The site on this short-chain dehydrogenase reductase (SDR) from Lactobacillaceae poses a mixed chemical problem. An exposed helix presents small alanine and threonine side chains among lysines, while the neighbouring loops carry further positive charge. A binder has to cover the nonpolar surface and still leave the charged groups solvated or paired.

Target sequence: MTQTLVLVGIGKSGLGEAIIKRFAQANFKIILMGRNQAKLLATQTKLATEQIPVTIQQLNLTDSDSIRRAFSAIDQIDVLIYNAVARRSVESKDLSRQAAERDFAITVGGAIDCVQAALSKLNPENSAILFTGGGVALKPAIANSSMSLDKAALRNYAFGLAKNLQQRHVYVGTVTITQGVRPDSDYAPDKISAAYWQLYQVQPQNFEIII

Starting minibinder, 75 residues: SEYRRFSPEEIEAFFRKHNLKNEQDIYRFLARQAEELQRALAQGRDDEEIRRIVREEADGVLSFLDSQDDKRGYD

A model of the two together, with the target as the first chain:
């Protein structure tokens, strides 16, 4: 009866907290996963001040076994949100193969591994996998070439997965965010987080909300 | 309830105020915050001031950790 959100990646600028708050309003239990244990604990403590309990779980998104272990204790997942991303200030002409592969392992590889680990735990009657996308998937950012490449790859993966899982009653969708998080704007954390809830509730047939 | 990011100067003052010199100090600080909050809640105290202080202290730690992630996220 109680639904479960697994959020992978705390994010920056309060987005992860806002996503958690939005789903907690609908009485979801929250499992927050990330690589930095201190950041997980600080986030958990902050949300406890608002009476929102959060289970935290450390994992390494470049290590498939670590991901599998992190998911092993979870019985059922109603919503999985993949919000982790590798960031690197680099133009396309300066992007090395090694840097691109390392960033891809986190932003795309980790997503693929988390989906694989979650498949057997998804609620078979109604569940969702949601991805944090970026406008850079559609329009590359000159100084963020590695992330632009990875967000394009992630978006392509998400659309393919959406078609694969339709007959299994698992919705797959992407929130494509075209600007940075800014307080007191249309890109404030609470406004962005509403797009994840809208994506989950409406489940548009193009598998995407662009904001 | 919105995310608040401390400036570099605010982070430095926060670390000095709480005598945070290394990662171990940060872990211990967070554990104490969590214990204080749990103790207040167990006593049935809806003390807005305690929750505000704990929230602000968590924001200080998160601001520092986010600044470190910016540097390390390029690896």
């Amino acid at each position: 009866m109680t639904q479960t959100l697994v959020l992978v990646g705390i994010g920056k600028s309060g987005l992860g907290e806002a996503i958690i708050k939005r789903f907690a309003q609908a009485n979801f239990k929250i499992i927050l996963m990330g690589r930095n244990q201190a950041k997980l604990l600080a986030t958990q403590t902050k949300l406890a001040t608002e009476q929102i309990p959060v289970t935290i779980q450390q994992l390494n998104l470049t290590d498939s076994d670590s991901i599998r272990r992190a998911f092993s204790a979870i019985d059922q997942i109603d919503v999985l949100i993949y919000n982790a991303v590798a960031r690197r200030s680099v133009e396309s002409k300066d992007l090395s193969r090694q840097a691109a592969e390392r960033d891809f392992a986190i932003t795309v590889g980790g997503a693929i591994d988390c989906v694989q680990a979650a498949l057997s735990k998804l609620n078979p009657e109604n569940s969702a996998i949601l991805f944090t996308g970026g406008g850079v998937a559609l329009k590359p950012a000159i100084a963020n070439s590695s992330m632009s490449l990875d967000k394009a790859a992630l978006r392509n993966y998400a659309f393919g997965l959406a078609k694969n899982l339709q007959q299994r009653h698992v919705y797959v969708g992407t929130v494509t965010i075209t600007q940075g998080v800014r307080p007191d704007s249309d890109y404030a954390p609470d406004k962005i987080s509403a797009a994840y809830w809208q994506l989950y509730q409406v489940q548009p047939q193009n598998f995407e909300i662009i904001i | 309830s919105e995310y608040r990011r401390f400036s570099p100067e605010e982070i430095e003052a926060f670390f000095r105020k709480h005598n945070l010199k290394n990662e171990q100090d940060i872990y211990r600080f967070l554990a104490r915050q969590a214990e204080e909050l749990q103790r207040a809640l167990a006593q049935g105290r809806d003390d807005e001031e305690i929750r505000r202080i704990v929230r602000e202290e968590a924001d200080g730690v998160l601001s520092f950790l986010d600044s470190q992630d910016d540097k390390r996220g390029y690896d």

All structures and binding effects described here are computed, not measured. In the starting model, binder helices 2 and 3 lie against the target helix from Gln37 to Thr49, and the binder's acidic C-terminal region meets target Lys12, Arg35 and Lys39. Each mutant is made from the best design so far, called the reference, and compared with it.

With Y27A in place, predicted binding is weaker than for the reference, here the starting design. Tyr27 on binder helix 2 rests against target Gln37 and Ala38, whereas alanine only grazes Leu41. Binder Leu30 also loses its contact with target Ala38. The aromatic ring probably covers surface that a methyl group cannot reach, and Tyr27 is retained.

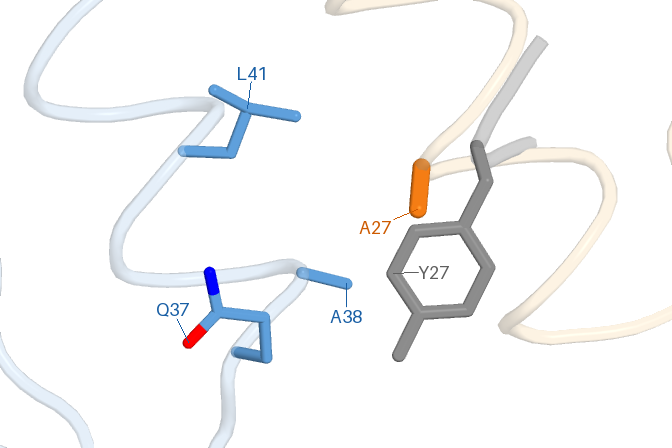
Y27A beside target Gln37, Ala38 and Leu41, with the old side chain gray, the new one orange and target residues blue. Each close-up shows one of several predicted models, with close polar atoms joined by dashes; the discussion ignores those that don't recur across predictions.

For Y74D, predicted affinity is essentially unaltered. Tyr74, in the binder's C-terminal loop, forms a backbone-to-backbone hydrogen bond with target Arg87. Aspartate makes only marginal contact with target Val85, Arg87 and Ile106, and its charge finds no salt-bridge partner despite the basic surroundings. The reference is unchanged.

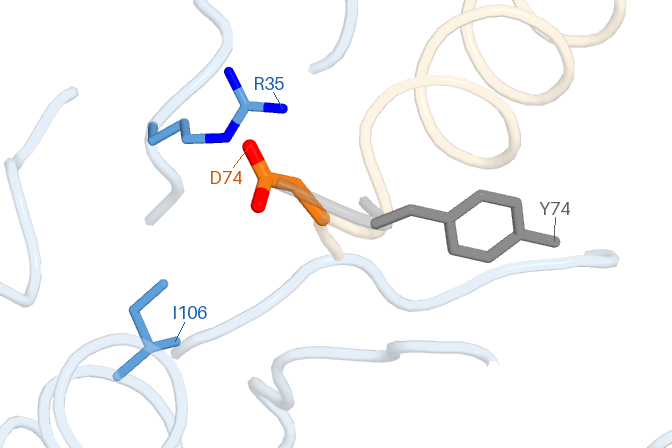
Y74D near target Arg35 and Ile106, with the old binder superimposed on the new pose.

The L30M mutant's affinity is estimated to be much higher than that of the reference. On binder helix 2, Leu30 contacts target Ala38, Leu41 and Ala42; methionine keeps the latter two and exchanges Ala38 for Thr45. Binder Ala34 also settles against Thr45, and binder Asp66 against target Lys12. The gain plausibly comes from extending nonpolar packing along the target helix to the threonine, which offers a methyl group. This mutant becomes the reference.

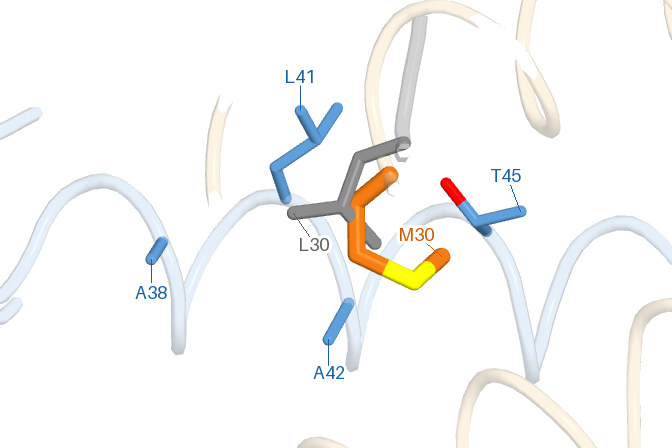
L30M with target Ala38, Leu41, Ala42 and Thr45.

Computationally, the binder carrying I26F binds less favorably than the reference. Ile26 on helix 2 only brushes target Ala38, and phenylalanine makes no persistent target contact. So small a change in contacts does not explain the loss, although the bulky ring may fit poorly within the binder. The mutation is dropped.

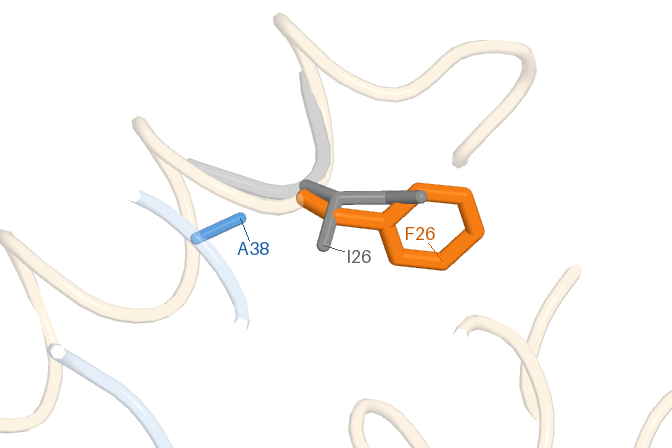
I26F with target Ala38.

The predicted change in binding for L37V/D69S is a decrease. Valine at position 37 on helix 2 still touches target Ala48 and Thr49, as leucine does, but serine at position 69 on helix 3 gives up the aspartate's salt bridge to target Lys39. Either the smaller nonpolar side chain or the missing charge could be responsible. Neither mutation is kept.

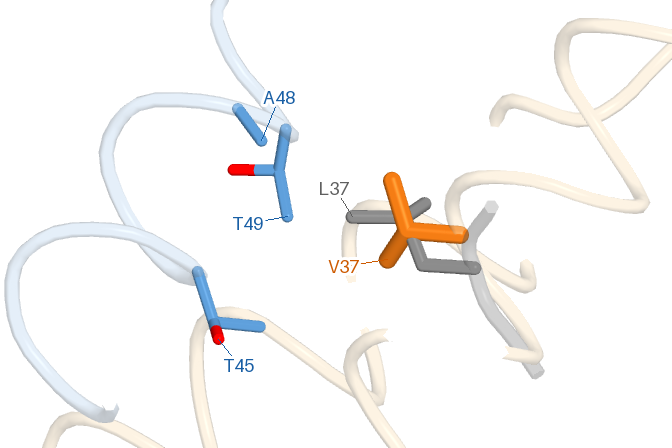
L37V with target Thr45, Ala48 and Thr49.

Predicted affinity for the E23Q/V54N mutant goes down sharply. Binder position 23 skims target Asn36 as either glutamate or glutamine. On helix 3, Val54 sits against target Thr49, while asparagine makes only glancing contact with Thr45 and Thr49. Binder Ala58 gains contact with target Ala42, but binder Ala34 and Leu37 withdraw from target Thr45 and Ala48, and binder Arg55 loses a hydrogen bond to Thr49. A polar amide disrupting this packed region is the likelier cause, though the mutations are not separated. The reference stands.

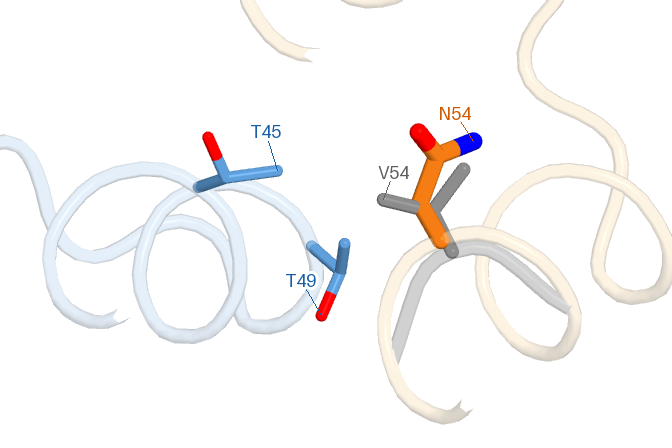
V54N with target Thr45 and Thr49.

With R51K/V54L in place, modelled binding is weaker than for the reference. Both helix 3 positions face target Thr49. Lysine preserves the packing of Arg51 but lacks its hydrogen bond to the threonine backbone, and leucine, although larger than Val54, hardly reaches the threonine. Binder Ala58 again picks up target Ala42. Conserving charge and hydrophobicity appears insufficient here, perhaps because geometry matters too, and the pair is discarded.

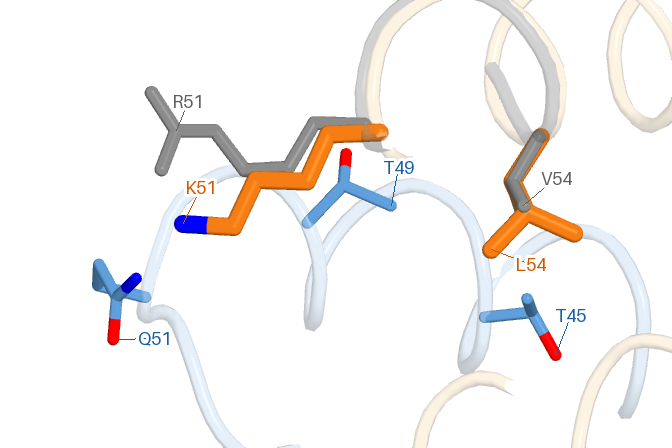
R51K/V54L with target Thr45, Thr49 and Gln51.

For M30L/R72E, predicted affinity is severely compromised. Leucine at binder position 30 returns to target Ala38 and abandons Thr45. Binder Ala34 also loses Thr45, and binder Tyr27 loses target Gln37 and Ala38. On helix 3, replacing Arg72 removes a positive charge near target Arg35, but the glutamate only grazes target Arg87 and Arg88. Given the large effect of L30M alone, its reversal probably explains much of the loss. The reference keeps Met30 and Arg72.

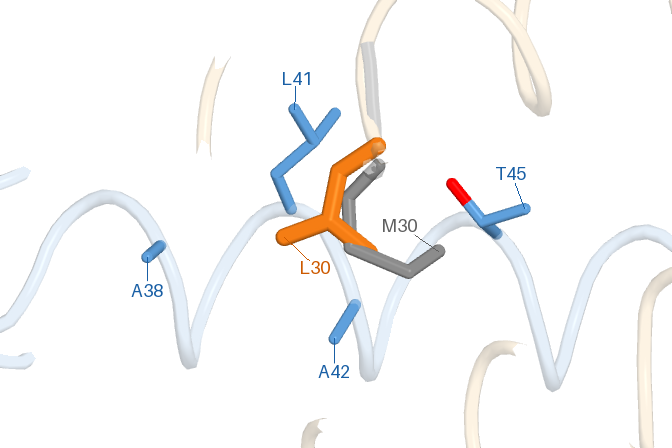
M30L with target Ala38, Leu41, Ala42 and Thr45.

The I26V/Y74E mutant's affinity is estimated to be higher than that of the reference. Valine at binder position 26 loses the isoleucine's faint contact with target Ala38. In the current reference, binder Tyr74 lies against target Arg35, Ala86 and Ile106; glutamate retains Ile106 and forms a salt bridge with Arg35. Its extra methylene may allow a pairing that aspartate misses, although Y74D is assessed in a different background.

The binder's N-terminal loop also gains contacts: Glu2 makes a backbone hydrogen bond to target Lys46, and Arg5 touches target Ser13 and pairs with target Glu17. The improvement cannot be assigned to either mutation alone, and both pass into the new reference.

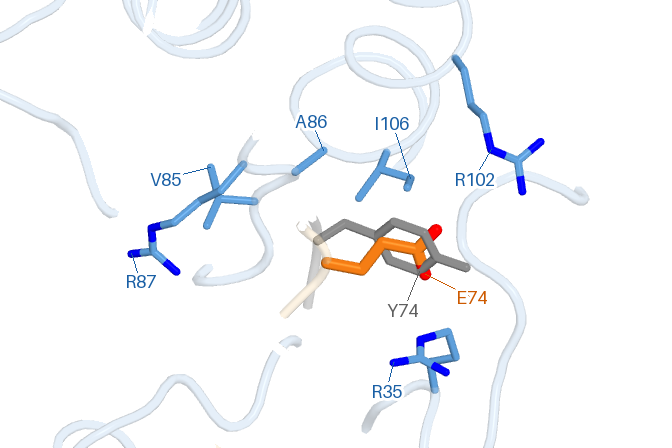
Y74E with target Arg35, Val85, Ala86, Arg87, Arg102 and Ile106.

Computationally, the binder carrying D70W binds comparably to the reference. Asp70 on helix 3 forms a salt bridge with target Lys12, which tryptophan merely brushes. The bridge between binder Asp69 and target Arg35 also disappears. These ion pairs may contribute little net energy, as is common where water competes for the charges. The mutation is not adopted.

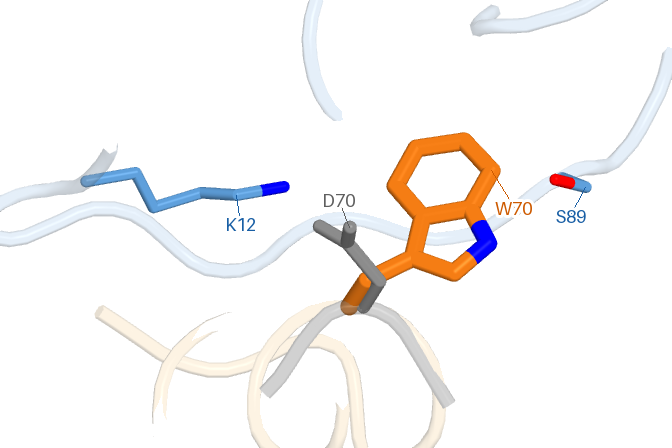
D70W with target Lys12 and Ser89.

The predicted change in binding for L65S/D70A is a large decrease. Leu65 on helix 3 covers target Ala38 and Lys39, but serine reaches only Lys39, and alanine at position 70 cannot pair with target Lys12. Binder Arg5 moves away from target Glu17 and Lys46, and binder Glu23 loses a hydrogen bond to target Asn36, while binder Ala58 gains target Ala42. Since D70W gives up the Lys12 bridge without evident cost, the loss of leucine is the more probable cause. The reference is unchanged.

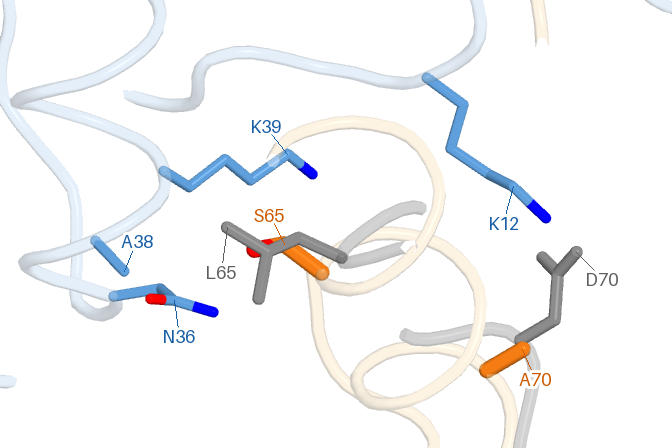
L65S/D70A with target Lys12, Asn36, Ala38 and Lys39.

Predicted affinity for the L65D mutant falls steeply. Aspartate stays against target Lys39, adds a salt bridge to it and hydrogen-bonds to target Asn36, but loses the leucine's contact with Ala38. The pose shifts, and binder Tyr3 leaves target Glu17, Ala18 and Pro189. This single mutation suggests that new polar bonds cannot repay the loss of nonpolar packing here, or the cost of desolvating a carboxylate. Leu65 stays.

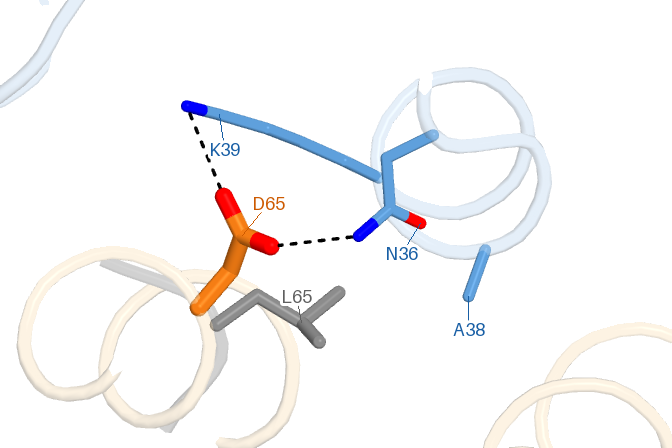
L65D with target Asn36, Ala38 and Lys39.

With M30I in place, predicted binding is about the same as for the reference. Isoleucine contacts target Leu41, Ala42 and Thr45, just as methionine does, and binder Asp75 gains contact with target Lys12 and Val85. Methionine and isoleucine both reach Thr45 whereas leucine does not, which suggests that this contact matters more than sulfur or an unbranched chain. Met30 remains in the reference.

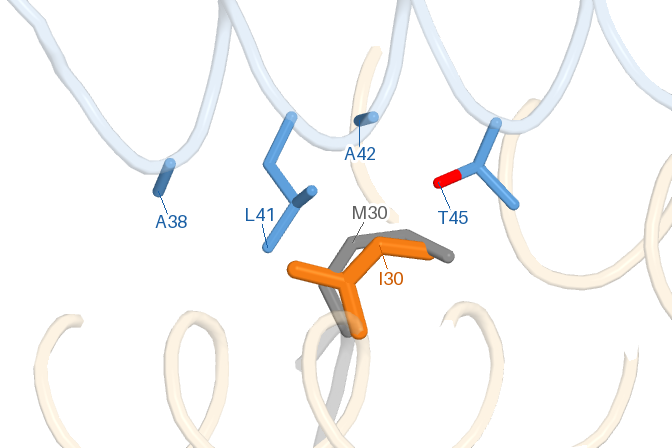
M30I with target Ala38, Leu41, Ala42 and Thr45.

For R55K, computed affinity is effectively unaltered. Both side chains extend from helix 3 to lie along target Lys46 and Thr49. Lysine loses the arginine's hydrogen bonds to Thr49 but forms a salt bridge with target Glu50, so one polar interaction may offset the other. Arg55 is retained.

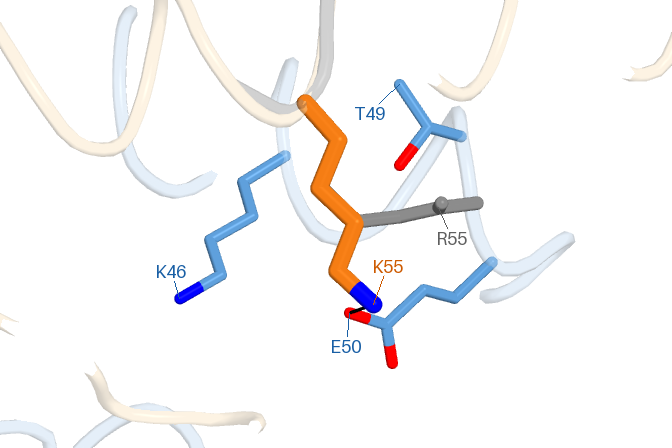
R55K with target Lys46, Thr49 and Glu50.

The K21R/L65S mutant's affinity is estimated to be far lower than that of the reference. Binder loop position 21 has no lasting target contact as lysine or arginine. Serine at position 65 again keeps target Lys39 and loses Ala38, and binder Tyr3 detaches from target Glu17, Ala18 and Pro189. The resemblance to L65D points to the missing leucine, although an effect of K21R is not excluded. Neither mutation is carried forward.

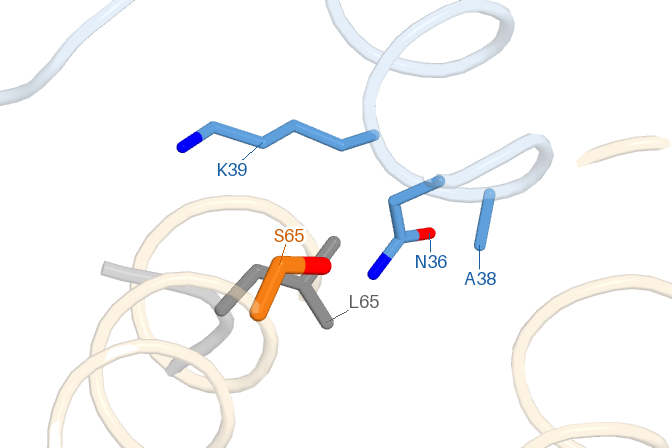
L65S with target Asn36, Ala38 and Lys39.

Computationally, the binder carrying E2D binds about as well as the reference. This N-terminal loop residue keeps its backbone hydrogen bond to target Lys46. The shorter side chain pairs with target Lys21 but also lies near target Glu50, so attraction and repulsion may roughly cancel. Glu2 stays.

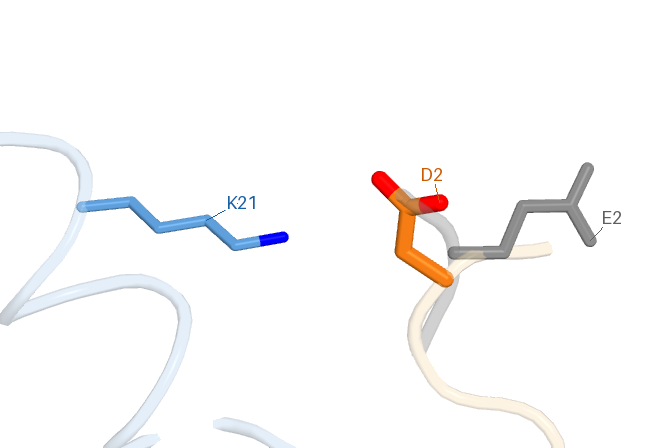
E2D with target Lys21.

No appreciable change in binding is predicted for D70P. Proline on helix 3 forfeits the aspartate's salt bridge to target Lys12 and only skims target Arg87. Binder Asp69 loses its bridges to target Arg35 and Lys39, while binder Asp66 gains a backbone hydrogen bond to Lys12. As with D70W, the charge at position 70 appears dispensable, and the reference is unchanged.

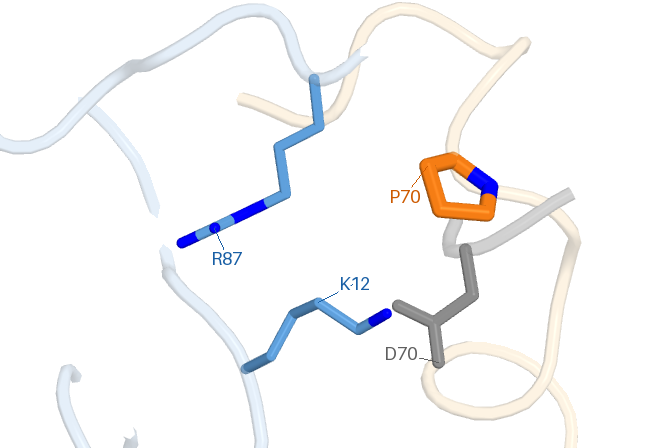
D70P with target Lys12 and Arg87.

The best design overall is I26V/L30M/Y74E. It is predicted to bind far better than the starting design, and its interface is modelled with confidence.

Final sequence: SEYRRFSPEEIEAFFRKHNLKNEQDVYRFMARQAEELQRALAQGRDDEEIRRIVREEADGVLSFLDSQDDKRGED

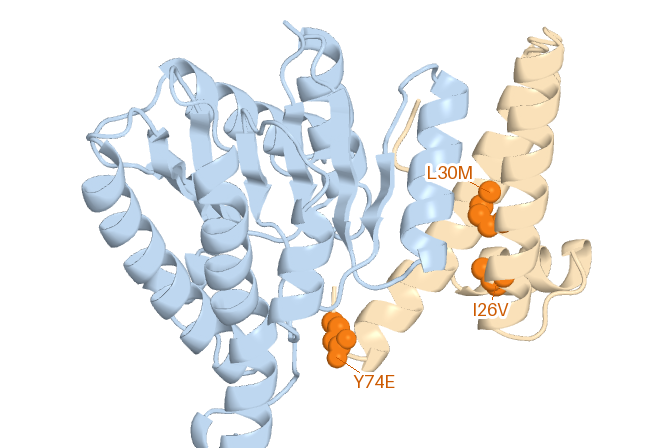
The final complex, with the target pale blue, the binder pale orange and the side chains that differ from the start as orange spheres.

Against this target, the predictions favor a continuous nonpolar face along the helix from Gln37 to Thr49. The clearest preferences are methionine or isoleucine at binder position 30, reaching target Leu41, Ala42 and Thr45, and leucine at position 65, covering target Ala38 and Lys39. Tyrosine is preferred to alanine at position 27. Evidence from double mutants, which is less direct, supports keeping binder Leu37, Arg51 and Val54 around target Thr49, while position 55 accepts arginine or lysine.

Near the target's basic loops, glutamate at binder position 74 pairs with target Arg35 and is favored in combination with Val26. Binder position 70 tolerates very different side chains, and position 2 takes either acid. The predictions disfavor phenylalanine at position 26, leucine at 30, serine or aspartate at 65 and probably asparagine at 54. In particular, they argue against trading the nonpolar cover on target Ala38 for a salt bridge to the adjacent lysine.